A binder for this RNase A-like domain-containing protein from Bacillus faces a mixed surface. The site is a helical stretch where leucines lie among glutamates and a glutamine, flanked by mostly polar loops. Covering leucines is usually favorable, but covering a carboxylate costs it its water, which has to be repaid with hydrogen bonds or an opposite charge.

Target sequence: VPGGGLGAHEARGGHLLERHVGKTDEELLQRLESDTRITGASTFTDRATAENIANNVLNNPRNQELIQNWLNNSRNNRPLALPYSGNEIIGRGIQRGSTTIEEMTNAKIILKKDANGKFILTGYPN

Starting nanobody (VHH): QVQLVETGGGLVQPGGSLRLSCTASGFTIEGKGLTWYRQAPGKQRELVAVIFTAGDEPNYTDSVRGRFTISRDNTKNMVYLQMNSLKPEDTAVYYCNVIGLKSWGQGTQVTVSS

Residues are numbered sequentially along each chain, not by an antibody scheme. Every structure and binding effect here was computed, and however reasonable they look, none was measured.

In the starting model, the nanobody's CDR loops surrounded target E33 and covered target L29 and L32. Its framework contributed too: R45 and W104 met target E26, while L47, Y60 and T61 met target T99. This design was the first running best, and each mutant was built on and compared with the running best of the moment.

## Mutant 1: G33R/F52N/T53R

Nanobody G33 in CDR1 and T53 in CDR2 hydrogen-bonded to target E33, and F52 between them in the interface rested on target L29, L32 and E33. Predicted affinity decreased sharply, and no reliable complex emerged. Arginine near glutamate looks attractive, but these long side chains may have crowded the existing hydrogen bonds, while asparagine gave up the ring covering the leucines.

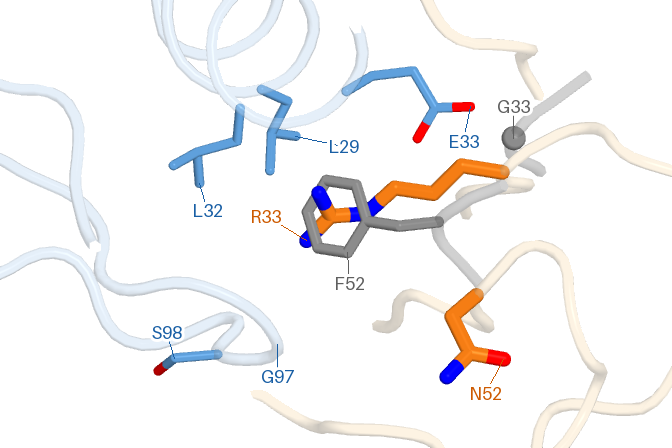
F52N and G33R near target L29, L32 and E33, with old side chains in gray, new ones in orange and target residues in blue. Only one of the repeated predictions is pictured each time, with dashes for its possible hydrogen bonds; the text goes by what most predictions agree on, which may be fewer bonds.

## Mutant 2: L101F

Nanobody L101, in CDR3, had no consistent contact with the target. Computed binding stayed about level, and the change was not kept. The phenylalanine found no lasting partner either, so in this setting the larger hydrophobic group apparently had nothing to cover.

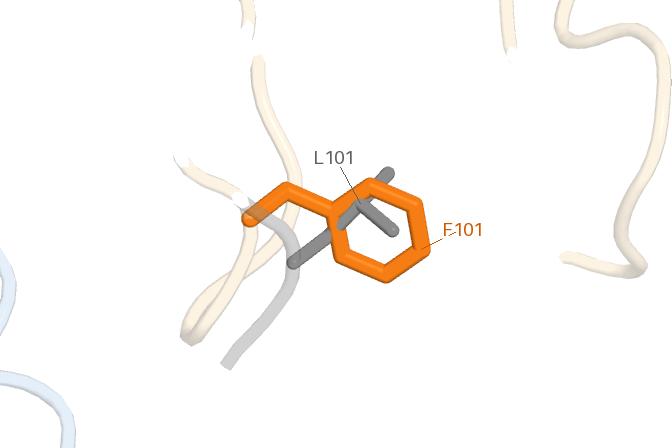
L101F, with no target residue close enough to be drawn.

## Mutant 3: K32R/V50S/G100S

Nanobody K32, V50 and G100 only grazed target E33, T99 and Q30, respectively. The mutant was expected to be a much weaker binder, and its placement was uncertain. Serine may have removed useful hydrophobic bulk at 50 or constrained the loop at 100, but the effects could not be separated.

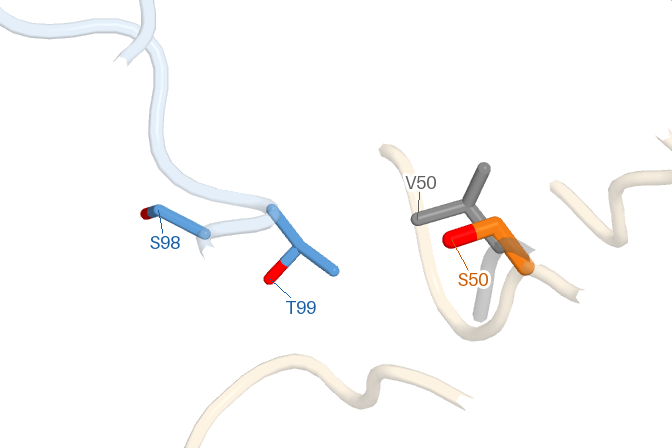
V50S beside target S98 and T99, laid onto the earlier design's pose.

## Mutant 4: I99Y

Nanobody I99, in CDR3, nestled against L29, Q30 and E33 on the target helix. With tyrosine there, predicted affinity was far lower. No dependable pose was found, plausibly because a long, rigid phenol could not fit the space that suited a compact branched side chain.

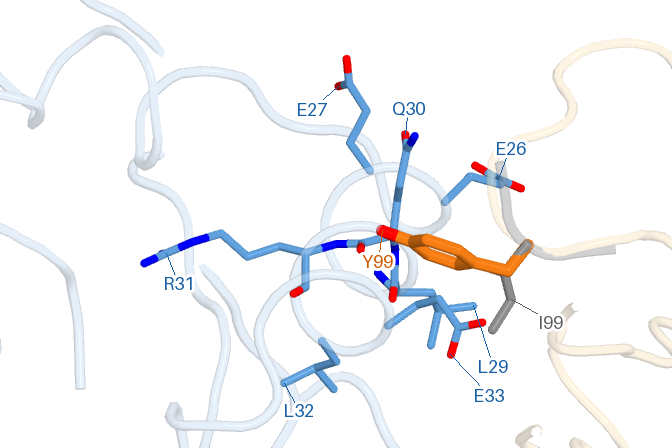
I99Y near target L29, Q30 and E33, superimposed on the earlier design's pose.

## Mutant 5: V50H

This change replaced nanobody V50, a CDR2 residue just within reach of target T99. Computed binding went down steeply, leaving no trustworthy complex. A lightly contacting position can still be demanding: a polar ring probably suited this spot poorly in shape, chemistry or both.

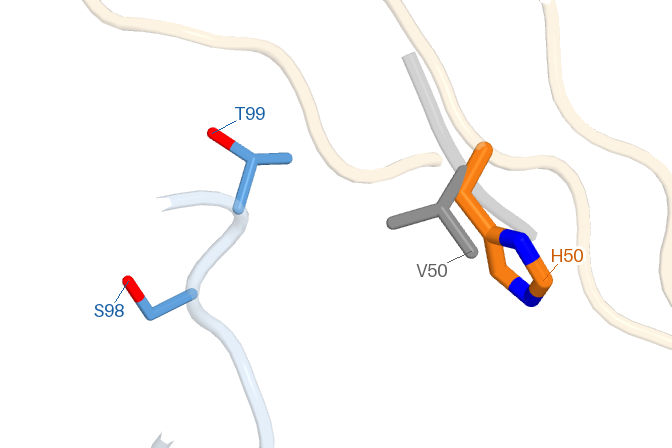
V50H beside target S98 and T99, shown on the earlier design's pose.

## Mutant 6: K32R

Nanobody K32, in CDR1, brushed target E33. Predicted affinity was essentially unchanged, so lysine stayed. Arginine kept the same charge and the same marginal contact, which suggests that the other changes caused the loss in mutant 3.

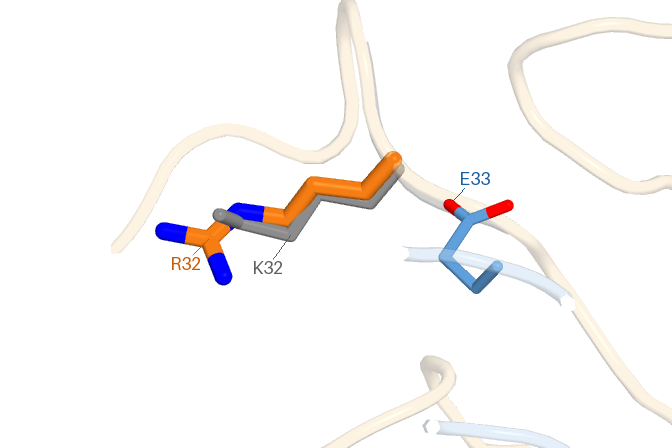
K32R near target E33.

## Mutant 7: V50L

Nanobody V50, with its faint contact to target T99, became leucine. Predicted affinity increased, and this mutant became the running best. L50 lightly reached target L29 and S98 as well as T99, although nanobody F52 lost its packing on L29. An extra carbon on a flexible, nonpolar side chain probably filled the space between helix and loop better.

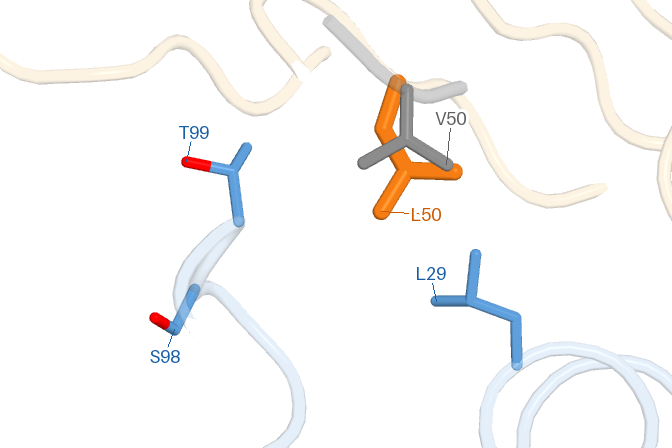
V50L with target L29, S98 and T99.

## Mutant 8: G33R/L50K/G100S

Nanobody G33 made a backbone hydrogen bond to target E33, L50 skimmed target L29, S98 and T99, and G100 lay near target Q30. Computed binding went down a long way, and the pose became unreliable. Burying a charge at 50 or crowding position 33 could each explain this.

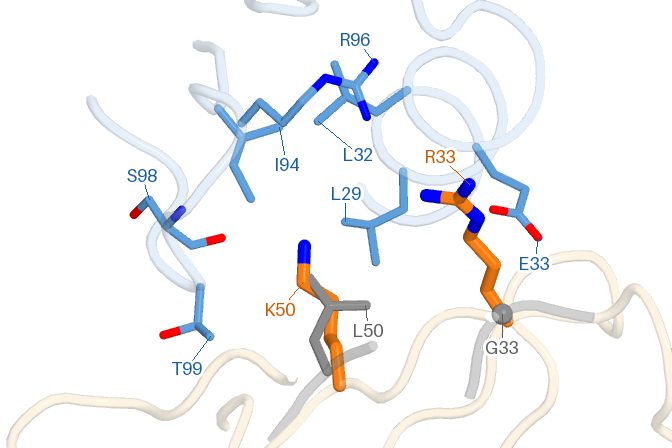
G33R and L50K near target L29, E33, S98 and T99, laid onto the earlier design's pose.

## Mutant 9: T53A/I99V/G100I

Nanobody T53 bonded to target E33 through backbone and side chain, I99 lay on the target helix, and G100 grazed target Q30. The result was expected to be a weaker binder. V99 and I100 kept their predecessors' contacts, and nanobody F52 regained target L29, but A53 retained only the backbone bond. Losing a hydroxyl beside the carboxylate was the most visible cost, though it was not tested alone.

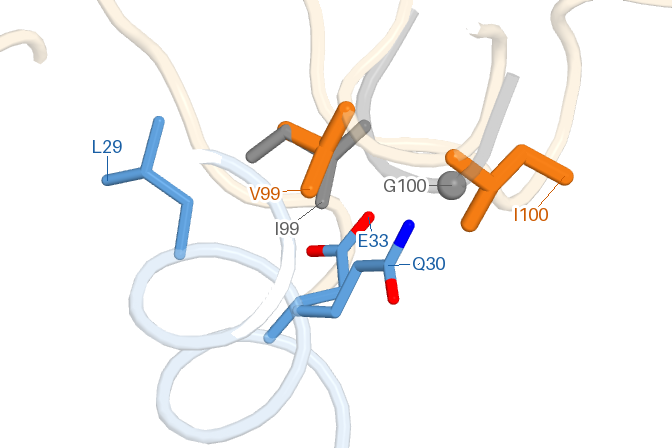
I99V and G100I against target L29, Q30 and E33.

## Mutant 10: G31P/L50F/N59R

Nanobody G31 sat at the fringe of target E33, L50 lightly met target L29, S98 and T99, and N59 leaned on target G97. Predicted affinity was much lower, with no convincing complex. Proline restricts the backbone and the other replacements add bulk near the target loop, so any of them could have spoiled the fit.

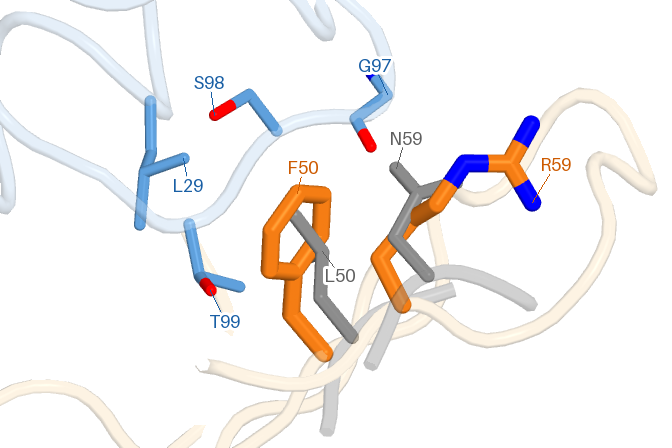
L50F and N59R near target L29, G97, S98 and T99.

## Mutant 11: L50F/F52I/T53V

In CDR2, L50 bordered target L29, S98 and T99, F52 covered target L32 and E33, and T53 hydrogen-bonded to E33. A large decrease in predicted affinity followed, and the nanobody could not be placed with confidence. Valine mimics threonine's shape without its hydroxyl, and moving the ring from 52 to 50 may have upset the packing too.

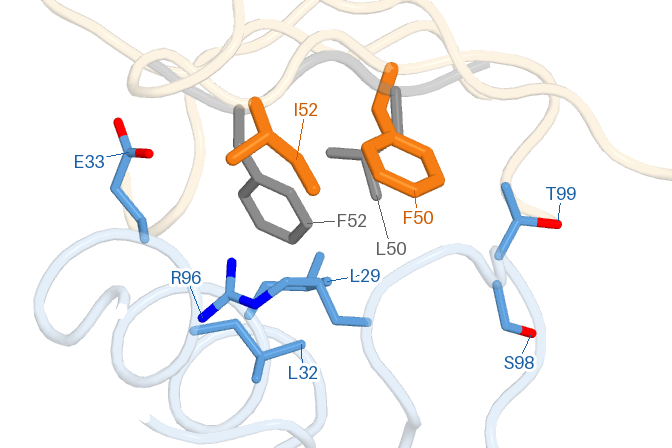
F52I and L50F near target L29, L32, E33 and T99, superimposed on the earlier design's pose.

## Mutant 12: K32R/A54T/E57Q

Nanobody K32 and A54 both skirted target E33, A54 also approached target T36, and E57 had no regular partner. Computed binding went down. Yet T54 now packed on target T36 and nanobody T53 on target E33, while R32 and Q57 gained nothing. The contacts did not explain the loss.

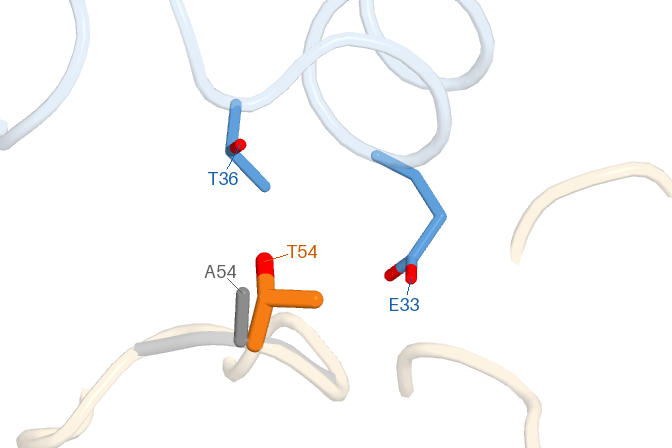
A54T beside target E33 and T36.

## Mutant 13: F52L/T53D/I99S

Nanobody F52, T53 and I99 all met target E33, with F52 also on target L32 and I99 on target L29 and Q30. This mutant was expected to be a far weaker binder and had no credible pose. Aspartate would probably repel E33, while the smaller side chains at 52 and 99 would leave the leucines less covered.

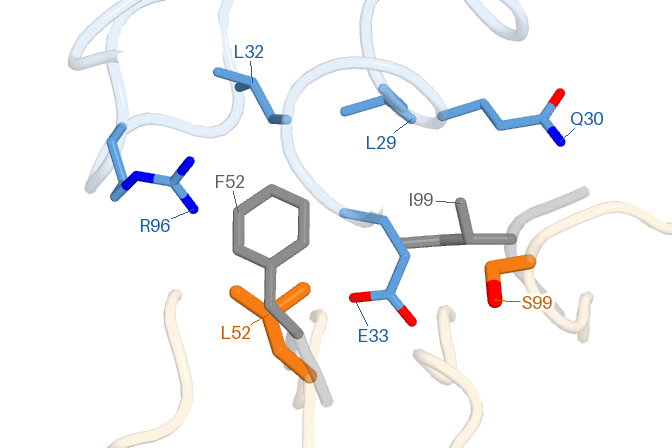
F52L and I99S near target L29, Q30, L32 and E33, shown on the earlier design's pose.

## Mutant 14: G33I

Nanobody G33 held target E33 through its backbone. Predicted affinity decreased greatly with this change alone, and no reliable pose remained. Glycine probably allowed a close approach or a backbone shape that a bulky side chain prevented, which would also fit the mutants carrying G33R.

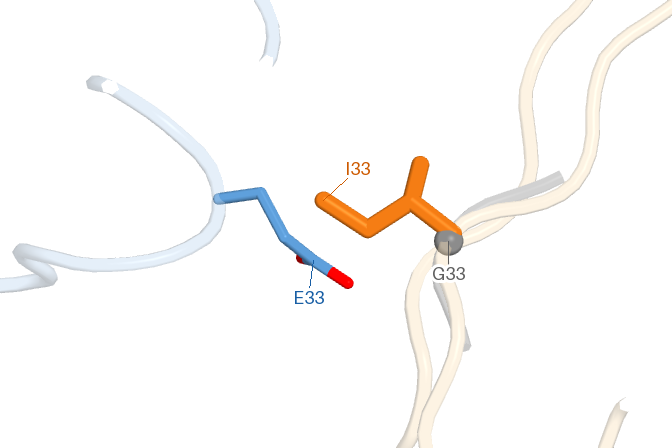
G33I beside target E33, laid onto the earlier design's pose.

## Mutant 15: K32R/T53I/G100L

Nanobody K32 grazed target E33, T53 hydrogen-bonded to it, and G100 lay at the edge of target Q30. Predicted affinity was lower. L100 gained packing on Q30 and a backbone bond to target E26, and R32 stayed marginal. I53 packed on E33 and kept the backbone bond but lacked the hydroxyl, while nanobody I99 lost its packing there. As in mutant 9, poorer pairing of the carboxylate may have outweighed the gains.

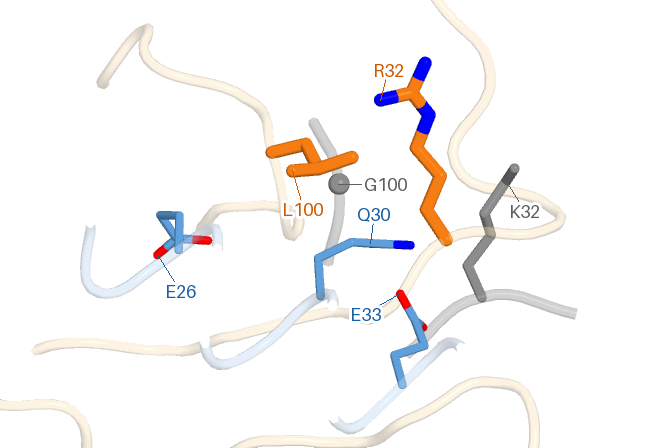
G100L and K32R with target E26, Q30 and E33.

## Mutant 16: F52Y/G100P/L101F

Nanobody F52 rested on target L32 and E33, G100 hardly reached target Q30, and L101 had no steady partner. Computed binding went up, making this the running best. Y52 preserved the ring's contacts, P100 packed on Q30, and F101 settled on target E26 and L29. Since L101F alone had made no difference in the starting design, proline may have shaped CDR3 to bring that ring into reach, though no change could be credited individually.

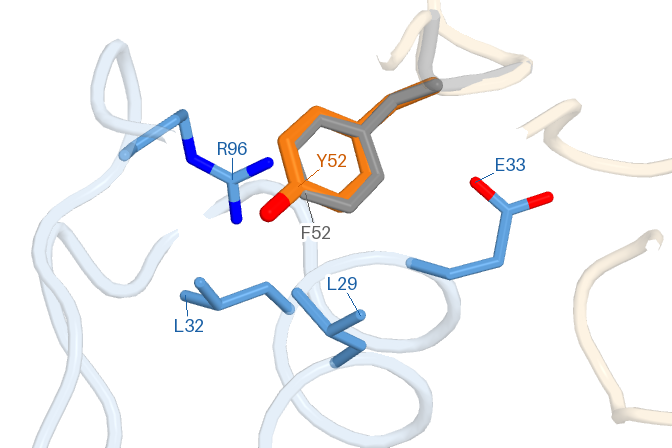
F52Y near target L29, L32, E33 and R96.

## Mutant 17: T53I/N59Y/P100I

Nanobody T53 bonded to target E33, N59 lay against target G97, and P100 against target Q30. Predicted affinity was far lower, and the pose was uncertain. The mutant gave up both the hydroxyl at 53 and proline's rigidity while adding bulk at 59, all plausible costs.

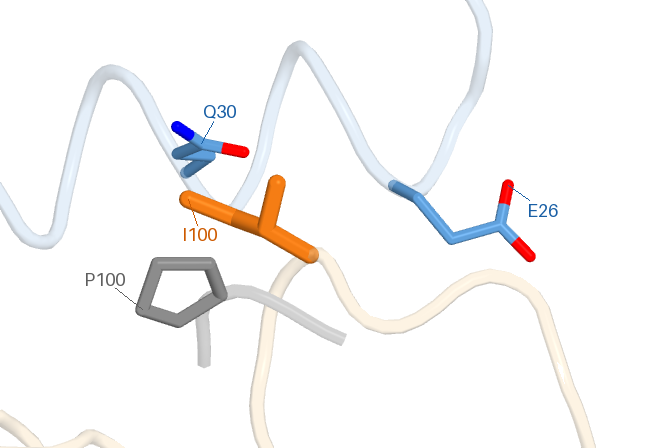
P100I near target E26 and Q30, superimposed on the earlier design's pose.

## Mutant 18: G55D/P58A/N59T

In CDR2, G55 and P58 had no consistent target contact, while N59 touched target G97. The mutant was expected to be a stronger binder and became the running best. T59 packed on target G97 and S98, D55 just reached target R96, and nanobody Y52 extended to target L29, while A58 made no steady contact. A closer fit to the loop and a weak attraction between D55 and R96 may both have helped.

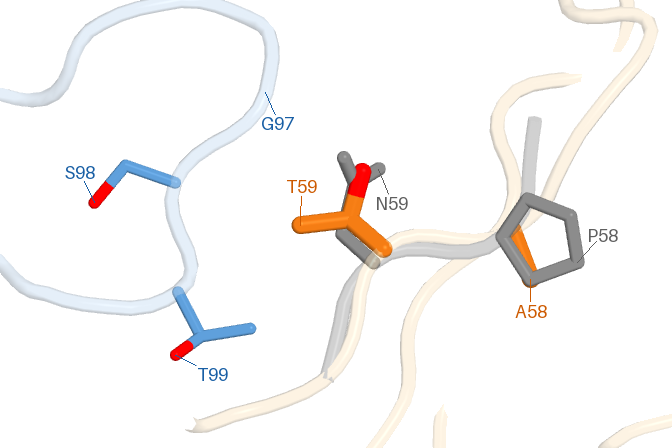
N59T and P58A near target G97, S98 and T99.

## What the target wants

Mutant 18 was the best overall, with a confidently modelled interface and far higher predicted affinity than the start. It carried V50L/F52Y/G55D/P58A/N59T/G100P/L101F.

Final nanobody: QVQLVETGGGLVQPGGSLRLSCTASGFTIEGKGLTWYRQAPGKQRELVALIYTADDEATYTDSVRGRFTISRDNTKNMVYLQMNSLKPEDTAVYYCNVIPFKSWGQGTQVTVSS

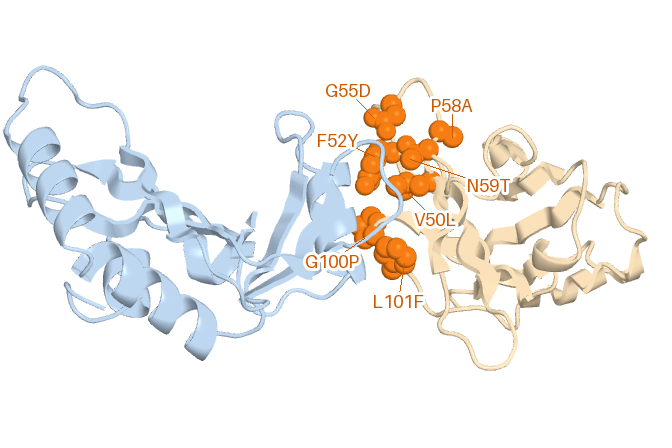
The final complex, with the target in pale blue, the nanobody in pale orange and side chains that differ from the start as orange spheres.

The predictions favor a binder that gives target E33 close, neutral hydrogen-bond partners, through glycine at nanobody position 33 and threonine at 53. Around them, they favor nonpolar cover for the target helix: an aromatic ring at 52 over L29 and L32, a compact branched side chain at 99, and the combination of P100 on Q30 with F101 on E26 and L29. The starting salt bridge from nanobody R45 to target E26 was absent from the final interface.

Along the target loops, the models preferred modest side chains: nanobody L47 and L50 by target T99, T59 on target G97 and S98, and A54 on target T36.

The clearest things to avoid, each tested alone, were isoleucine at nanobody position 33, histidine at 50 and tyrosine at 99. Combined changes also argued against losing the hydroxyl at 53 or the ring at 52, and against large residues at 59. Although the target helix is acidic, no mutant that added positive charge had higher predicted affinity.